User: The target is the putative oxidoreductase YusZ from Nitrosopumilales: MNNAGYGLFGCVEDVSIEDFKKQFETNFFGIIRLIQHVAPIMRNQGAGFIVNISSIAGRIGFPASPAYISSKFALEGLSESLRYELDPFGVKTIIIEPGVIKTSFFSSMKIVEPKQDSPYKDITAKVISGVKMMSEMGTEPSEVAKMVVKSIHDKVPLPRYIVGTDAAMFLEAKKMKTDLEFENYLKKELFSE

The starting minibinder is: MDSEDYTEEQLEIVARGAFMNYENGIISKELVLAIFDELEKAADPSMESLFKLLEYYRKEINQ

A model of the two together, with the target as the first chain:
């Protein structure tokens, strides 16, 4: 009975391929299996909603969490593709993009400790410390739930609904900056204490 | 949002989807229960089918 929607933390060289696969089984393949079950039913009815819970991690490549990041990026791509396929049948595909969710995200984190002489100890520690700090002041699960319920009411649902001040801040910065400018911005936000 | 109407069918779709995601380990217990709470707030009190569905799912989650 594993924590649902868990986030695996650890740099690429420190994380086993099996832990990578586990992250994808939950956050990506599990969703595909559900869609394969429900999409034919909704399509035949000519109506329905598929609401996928993603993350700002599906839009931004934060360090020391590449398994979690890549699983959420994959979900974003899947959701975009699916929207084109199902829209003609009246089935809406919606992505919810929360930032760090208070308590539930932190309690479902899995941290892979770096080896004693790992070159990634410092960056891993900084990221973990930052996530702990953000989760204490993060988005309540009820705020995510409110957005889920709100999103199905919109006459023309947006593809994506952002939840949380941290998510809004990072995604606005990413939108307004060149790739290199955003990389520098992110380094400053994560490492300049 | 206060003046907006949801249909019982819309809310039931969300409830079923949230429960399926929970059953398959995709969303946490905290999140699925928060979604059920928000569905109840959005619902008209006459939506008996929805309230029965949520009661059933809450029992399944607490097993």
């Amino acid at each position: 009975m594993n924590n649902a929607g868990y986030g695996l933390f650890g740099c690429v060289e420190d994380v086993s391929i099996e832990d990578f696969k586990k992250q994808f089984e939950t956050n990506f393949f599990g969703i595909i299996r559900l869609i394969q079950h429900v999409a034919p039913i909704m399509r035949n009815q000519g109506a329905g909603f598929i609401v996928n819970i993603s993350s700002i991690a599906g839009r931004i490549g934060f360090p020391a969490s590449p398994a979690y990041i890549s699983s959420k990026f994959a979900l974003e791509g899947l959701s975009e593709s699916l929207r084109y396929e199902l829209d003609p049948f009246g089935v809406k595909t919606i992505i919810i993009e929360p930032g760090v969710i208070k308590t539930s995200f932190f309690s479902s984190m899995k941290i892979v400790e770096p080896k004693q002489d790992s070159p990634y100890k410092d960056i891993t520690a900084k990221v973990i410390s930052g996530v702990k700090m953000m989760s204490e002041m993060g988005t309540e699960p009820s705020e995510v739930a409110k957005m889920v319920v709100k999103s199905i009411h919109d006459k023309v649902p947006l593809p994506r609904y952002i939840v949380g001040t941290d998510a809004a801040m990072f995604l606005e910065a990413k939108k307004m900056k060149t790739d290199l400018e955003f990389e520098n911005y992110l380094k400053k936000e994560l490492f300049s204490e | 949002m206060d003046s907006e109407d949801y249909t019982e069918e819309q809310l039931e779709i969300v409830a079923r989807g949230a429960f399926m995601n929970y059953e398959n380990g995709i969303i946490s217990k905290e999140l699925v229960l928060a979604i059920f709470d928000e569905l109840e707030k959005a619902a008209d009190p006459s939506m008996e089918s929805l309230f029965k569905l949520l009661e059933y799912y809450r029992k399944e989650i607490n097993q």

Where do they meet?

Model: On a largely hydrophobic face of the target. The binder's first helix meets target Leu34, Val38 and Ile152, its central loop touches target Gly5 and Ile53, and its second helix follows target Pro141 to Val149. All structures and binding effects here are computed, not measured.

User: Each mutant carries swaps in the parent, the best binder so far. Tell me what isoleucine 26 to methionine, alanine 34 to isoleucine and glutamate 38 to arginine do to predicted affinity.

Model: They lower predicted affinity sharply, leaving no reliable pose. In the parent, Ile26 rests on target Ile31 and Leu34, Ala34 on target Pro141, and Glu38 on target Ala145 and Lys146. Added bulk or repulsion from that lysine could be responsible.

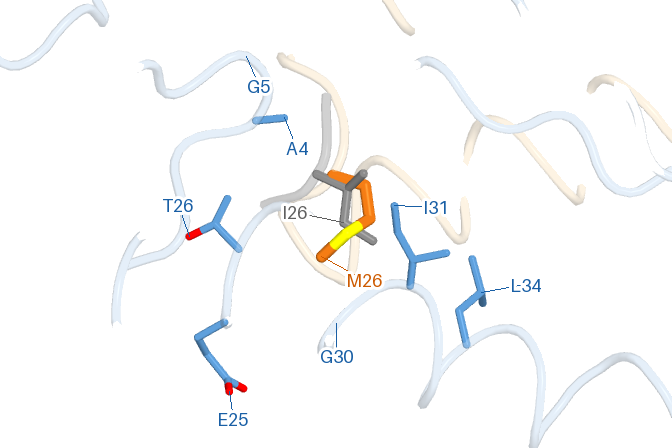
Isoleucine 26 to methionine near target Gly5, Ile31 and Leu34, with the old side chain gray, the new orange and target residues blue. Only one of the repeated predictions is pictured each time, with dashes for its possible hydrogen bonds; the text goes by what most predictions agree on, which may be fewer bonds.

User: Is the effect of glycine 17 to phenylalanine with glutamate 30 to aspartate positive, negative or null?

Model: Positive, by prediction, so this becomes the parent. Gly17 has no lasting contact, whereas Phe17 reaches target Val38 and Ile50. Either acid at 30 only grazes the target, so the ring covering hydrophobic surface is the likelier cause.

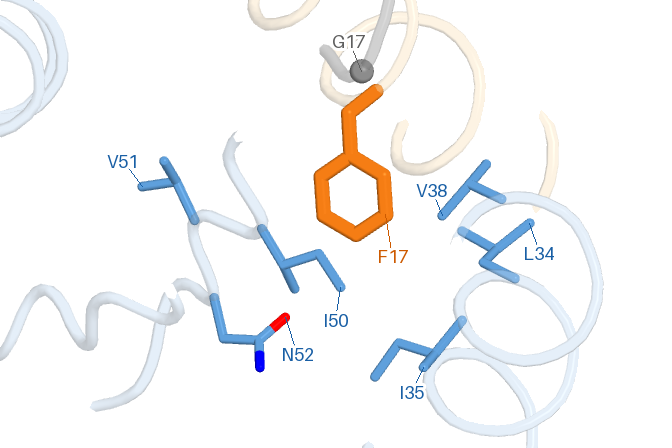
Glycine 17 to phenylalanine near target Val38 and Ile50.

User: Would glutamine 10 to isoleucine, serine 28 to isoleucine and glutamate 38 to aspartate be expected to raise or lower binding?

Model: Lower it greatly, the prediction says, and the pose becomes uncertain. The parent's Gln10 lies against target Phe49, Ser28 skims target Ala4 and Ser104, and Glu38 meets target Lys146. Those contacts don't single out a cause.

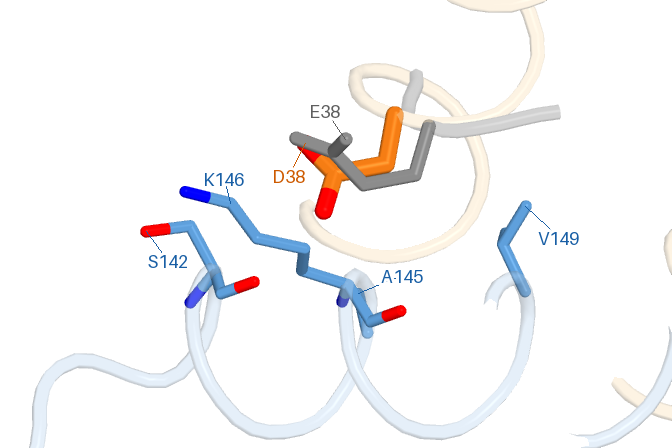
Glutamate 38 to aspartate near target Ala145 and Lys146.

User: Say whether phenylalanine 17 to glycine, leucine 31 to aspartate and alanine 42 to aspartate raise predicted binding.

Model: They don't; predicted binding falls steeply, with no dependable pose. The ring is gone, and charges replace Leu31, nestled among target Ile53, Pro141 and Val144, and Ala42, beside target Val149. Burying acids there is probably costly.

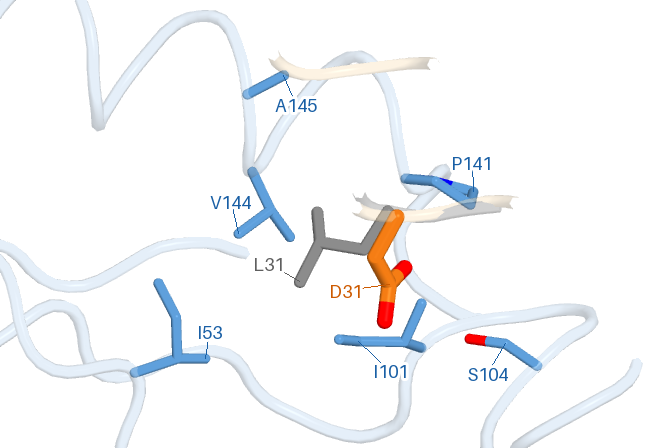
Leucine 31 to aspartate, overlaid on the parent's pose, near target Ile53, Pro141 and Val144.

User: Would you expect asparagine 21 to histidine with isoleucine 35 to valine to help engagement?

Model: No, they are predicted to hinder it badly. His21 packs against target Leu34, which Asn21 only brushes, and hydrogen-bonds to target Val51's backbone. Val35 still touches target Ala145, but binder Gln10 loses target Phe49. These changes don't account for so large a drop.

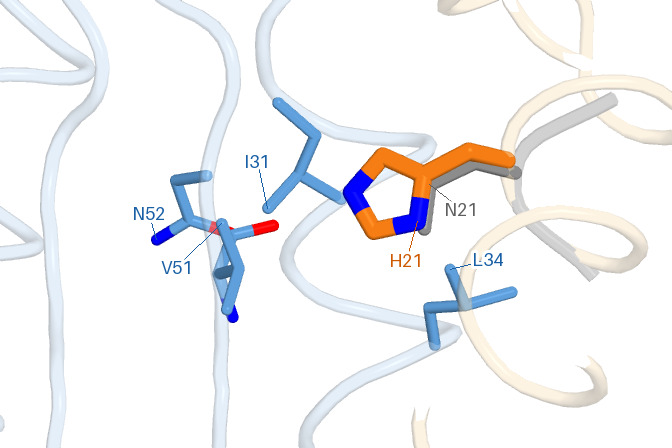
Asparagine 21 to histidine near target Leu34 and Val51.

User: Which way does modelled affinity move with asparagine 21 to phenylalanine and isoleucine 35 to tyrosine?

Model: Far downward in the prediction, with no trustworthy pose. The parent's Asn21 sits lightly by target Leu34, and Ile35 against target Ala145. The rings may need more room than the interface offers.

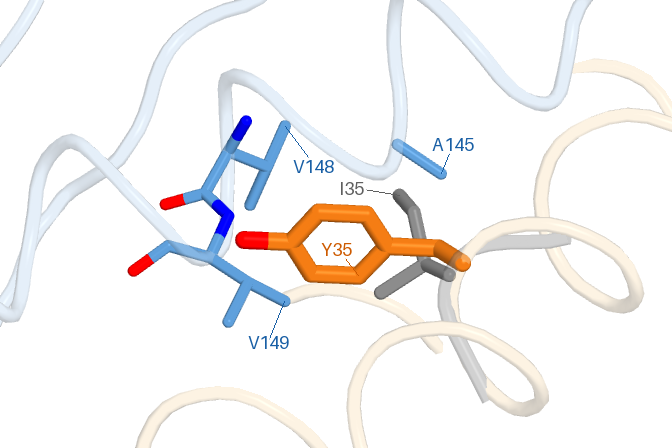
Isoleucine 35 to tyrosine, overlaid on the parent's pose, near target Ala145, Val148 and Val149.

User: Tell me what valine 14 to glutamate with glutamate 38 to phenylalanine does.

Model: It cuts predicted affinity severely and leaves the pose unresolved. A charge replaces the valine covering target Ile152, while the acid beside target Lys146 becomes a ring. Either mismatch could matter.

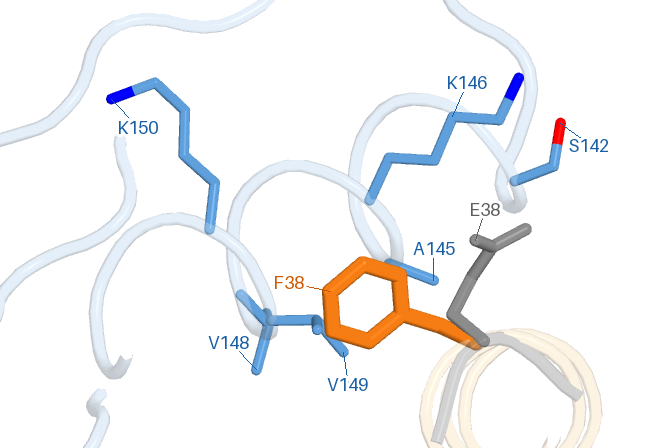
Glutamate 38 to phenylalanine, overlaid on the parent's pose, near target Ala145 and Lys146.

User: Are glutamine 10 to methionine and valine 14 to isoleucine positive, negative or null together?

Model: Strongly negative, as modelled. Met10 keeps the contact with target Phe49, and Ile14 touches that ring as well as target Ile152. Binder Glu4 loses a hydrogen bond to target His153. Crowding is possible, but the contacts hardly explain the size of the loss.

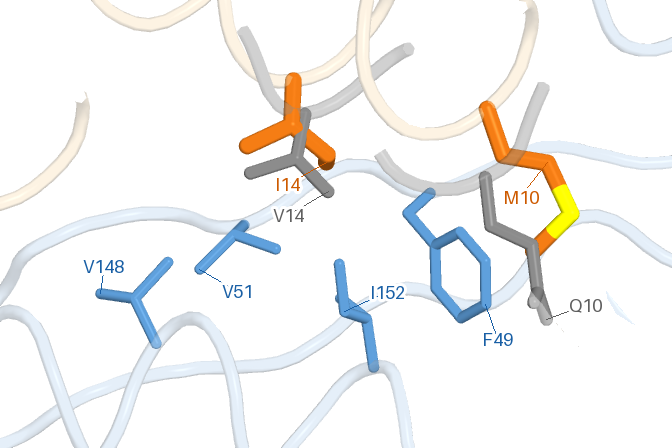
Valine 14 to isoleucine and glutamine 10 to methionine near target Phe49 and Ile152.

User: Would isoleucine 35 to threonine with glutamate 38 to leucine raise or lower predicted binding?

Model: Lower it a great deal, by prediction; no convincing pose emerges. Threonine brings a hydroxyl to the nonpolar contact with target Ala145, and leucine removes the charge beside target Lys146. Both plausibly contribute.

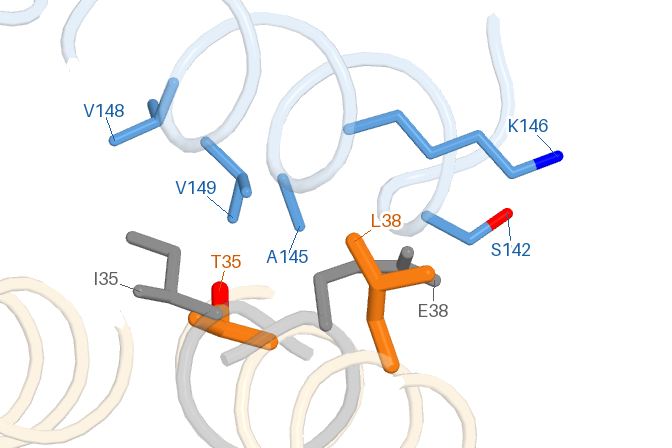
Glutamate 38 to leucine and isoleucine 35 to threonine near target Ala145 and Lys146.

User: Say whether glutamine 10 to glutamate with phenylalanine 17 to glycine raises computed binding.

Model: It doesn't; predicted binding drops. Glu10 merely skims target Phe49, and Gly17 gives up target Val38 and Ile50. A pose survives without the ring, suggesting that the aspartates at 31 and 42 add to the earlier collapse.

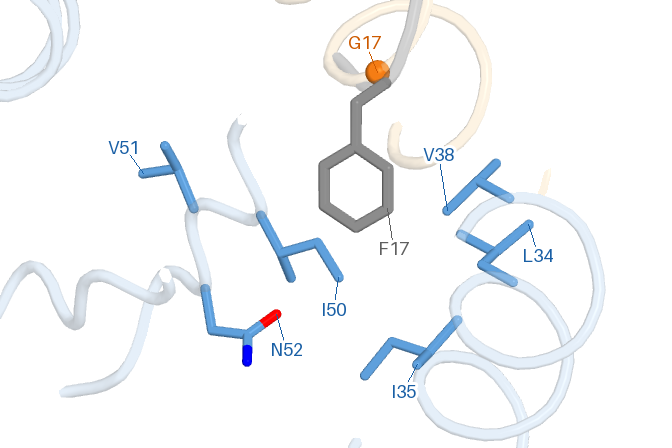
Phenylalanine 17 to glycine near target Val38 and Ile50.

User: Should asparagine 21 to phenylalanine with isoleucine 27 to glutamate help engagement?

Model: No, they are expected to hinder it. Phe21 gains packing on target Leu34, but Glu27 puts a charge where isoleucine meets target Ile53, probably a poor match. Since Phe21 permits a pose here, Tyr35 looks the likelier offender in their earlier pairing.

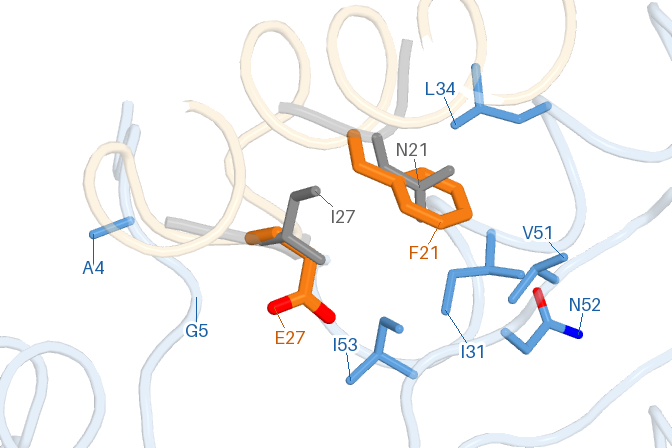
Isoleucine 27 to glutamate and asparagine 21 to phenylalanine near target Leu34 and Ile53.

User: Which direction does predicted affinity take with alanine 34 to aspartate and leucine 39 to isoleucine?

Model: Downward, in the model. Asp34 stays on target Pro141 and adds a hydrogen bond to target Ser142's backbone, but Ile39 loosens leucine's hold on target Val149. The new bond may not repay the lost packing or the cost of shielding a charge from water.

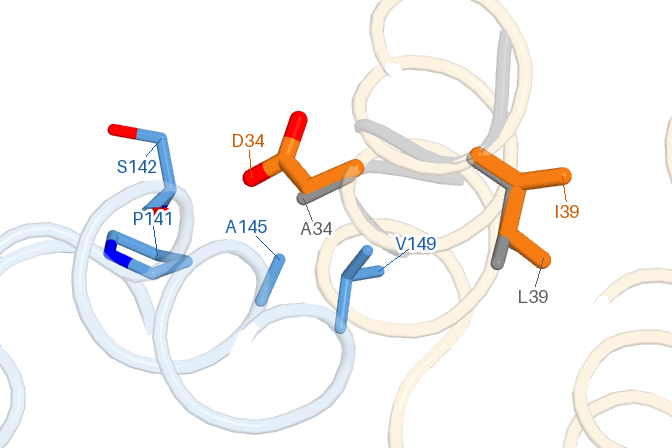
Alanine 34 to aspartate and leucine 39 to isoleucine near target Pro141, Ser142 and Val149.

User: Tell me what glutamine 10 to methionine with alanine 42 to valine does.

Model: It raises predicted affinity, and both swaps carry forward. Met10 keeps the contact with target Phe49, while Val42 packs against target Val149, which alanine scarcely reaches. A fuller hydrophobic contact may explain the gain. Met10 is evidently tolerated, which casts suspicion on Ile14 in their earlier pairing.

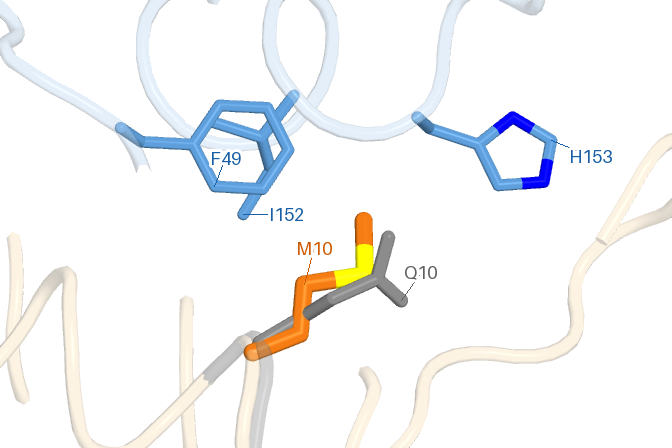
Glutamine 10 to methionine near target Phe49 and Ile152.

User: Positive, negative or null for isoleucine 13 to serine, tyrosine 22 to tryptophan and leucine 31 to isoleucine?

Model: Predicted positive, giving a new parent. Ser13 eases off target Gly48 and Phe49, and neither ring at 22 makes steady contact. Ile31 trades target Ile53 for Ile101 while keeping Pro141 and Val144, and binder Ile35 gains target Val148. The second helix may sit better, though no swap can be credited alone.

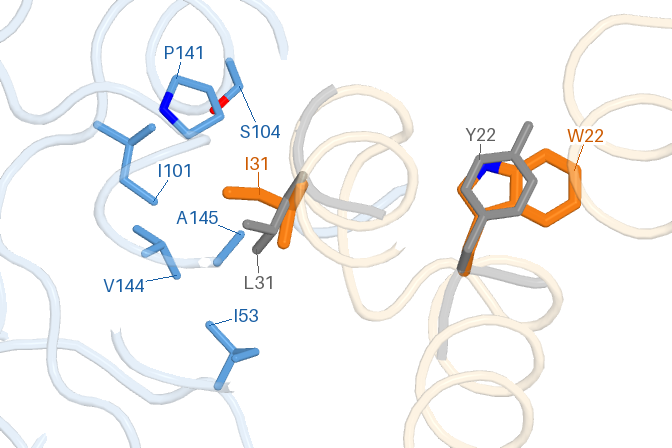
Leucine 31 to isoleucine and tyrosine 22 to tryptophan, with target Ile53, Ile101, Pro141 and Val144.

User: Would serine 28 to valine with aspartate 30 to glutamate be expected to raise or lower binding?

Model: Neither; predicted binding stays about level, so the parent stands. Val28 packs against target Ala4, Thr103 and Phe105, where serine makes only glancing contact, and Glu30 adds hydrogen bonding to target Ser104. However, binder Ile31 loses target Ile101, Pro141 and Val144, perhaps cancelling the gains.

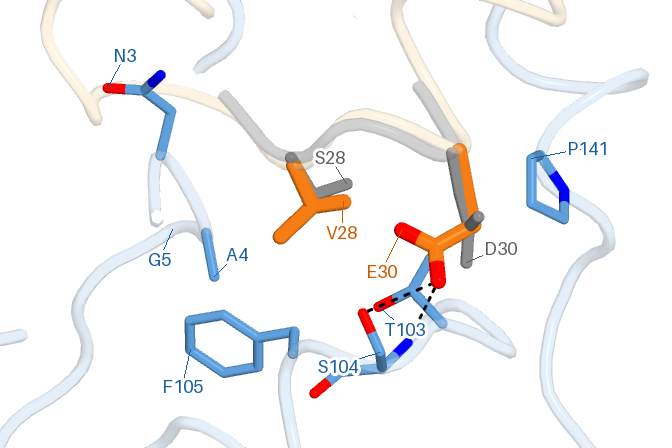
Aspartate 30 to glutamate and serine 28 to valine near target Thr103, Ser104 and Phe105.

User: Say whether glutamate 4 to glutamine with glutamate 38 to aspartate raises predicted binding.

Model: It doesn't; computed binding falls. Gln4 gains hydrogen bonds to the target backbone at Ile152 and His153 but forfeits the salt bridge to target Lys155, a plausible cause. Asp38 keeps target Ala145 and Lys146, and hydrogen-bonds to that lysine's backbone.

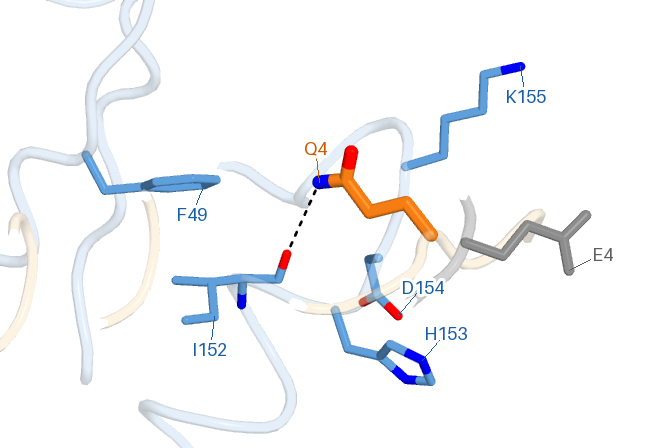
Glutamate 4 to glutamine near target Ile152, His153 and Lys155.

User: Which design is best overall?

Model: The mutant with Met10, Ser13, Phe17, Trp22, Asp30, Ile31 and Val42. It has a confident modelled interface and far better predicted binding than the start: MDSEDYTEEMLESVARFAFMNWENGIISKDIVLAIFDELEKVADPSMESLFKLLEYYRKEINQ

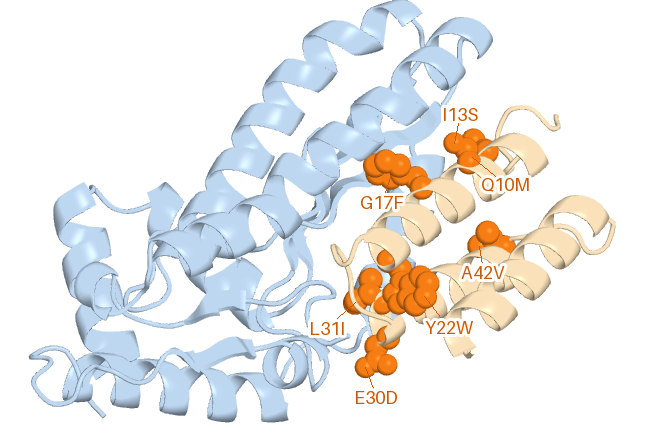
The final complex, with the target pale blue, the binder pale orange and side chains changed from the start as orange spheres.

User: What does this target want from a binder?

Model: The predictions favor well-fitted hydrophobic side chains. On the binder's first helix, that means an aromatic ring at 17 against target Val38 and Ile50, Met10 and compact Val14 against target Phe49 and Ile152, and Met20 against target Leu34. In the loop, Ile26 and Ile27 cover target Ile31 and Ile53, while Gly25 pairs with target Gly5's backbone. On the second helix, Ile31, small Ala34, Ile35 and Val42 follow target Pro141 to Val149.

At the edges, they favor binder Tyr6 against target Val149 and His153, and glutamates at 4 and 38 near target Lys155 and Lys146. They disfavor charges at binder positions 14, 27, 31, 34 and 42, larger residues at 14 or 21, and replacing Ile35, although each warning rests on combined swaps. Extra hydrogen bonds bring no predicted gain in mutants that also give up packing or a salt bridge.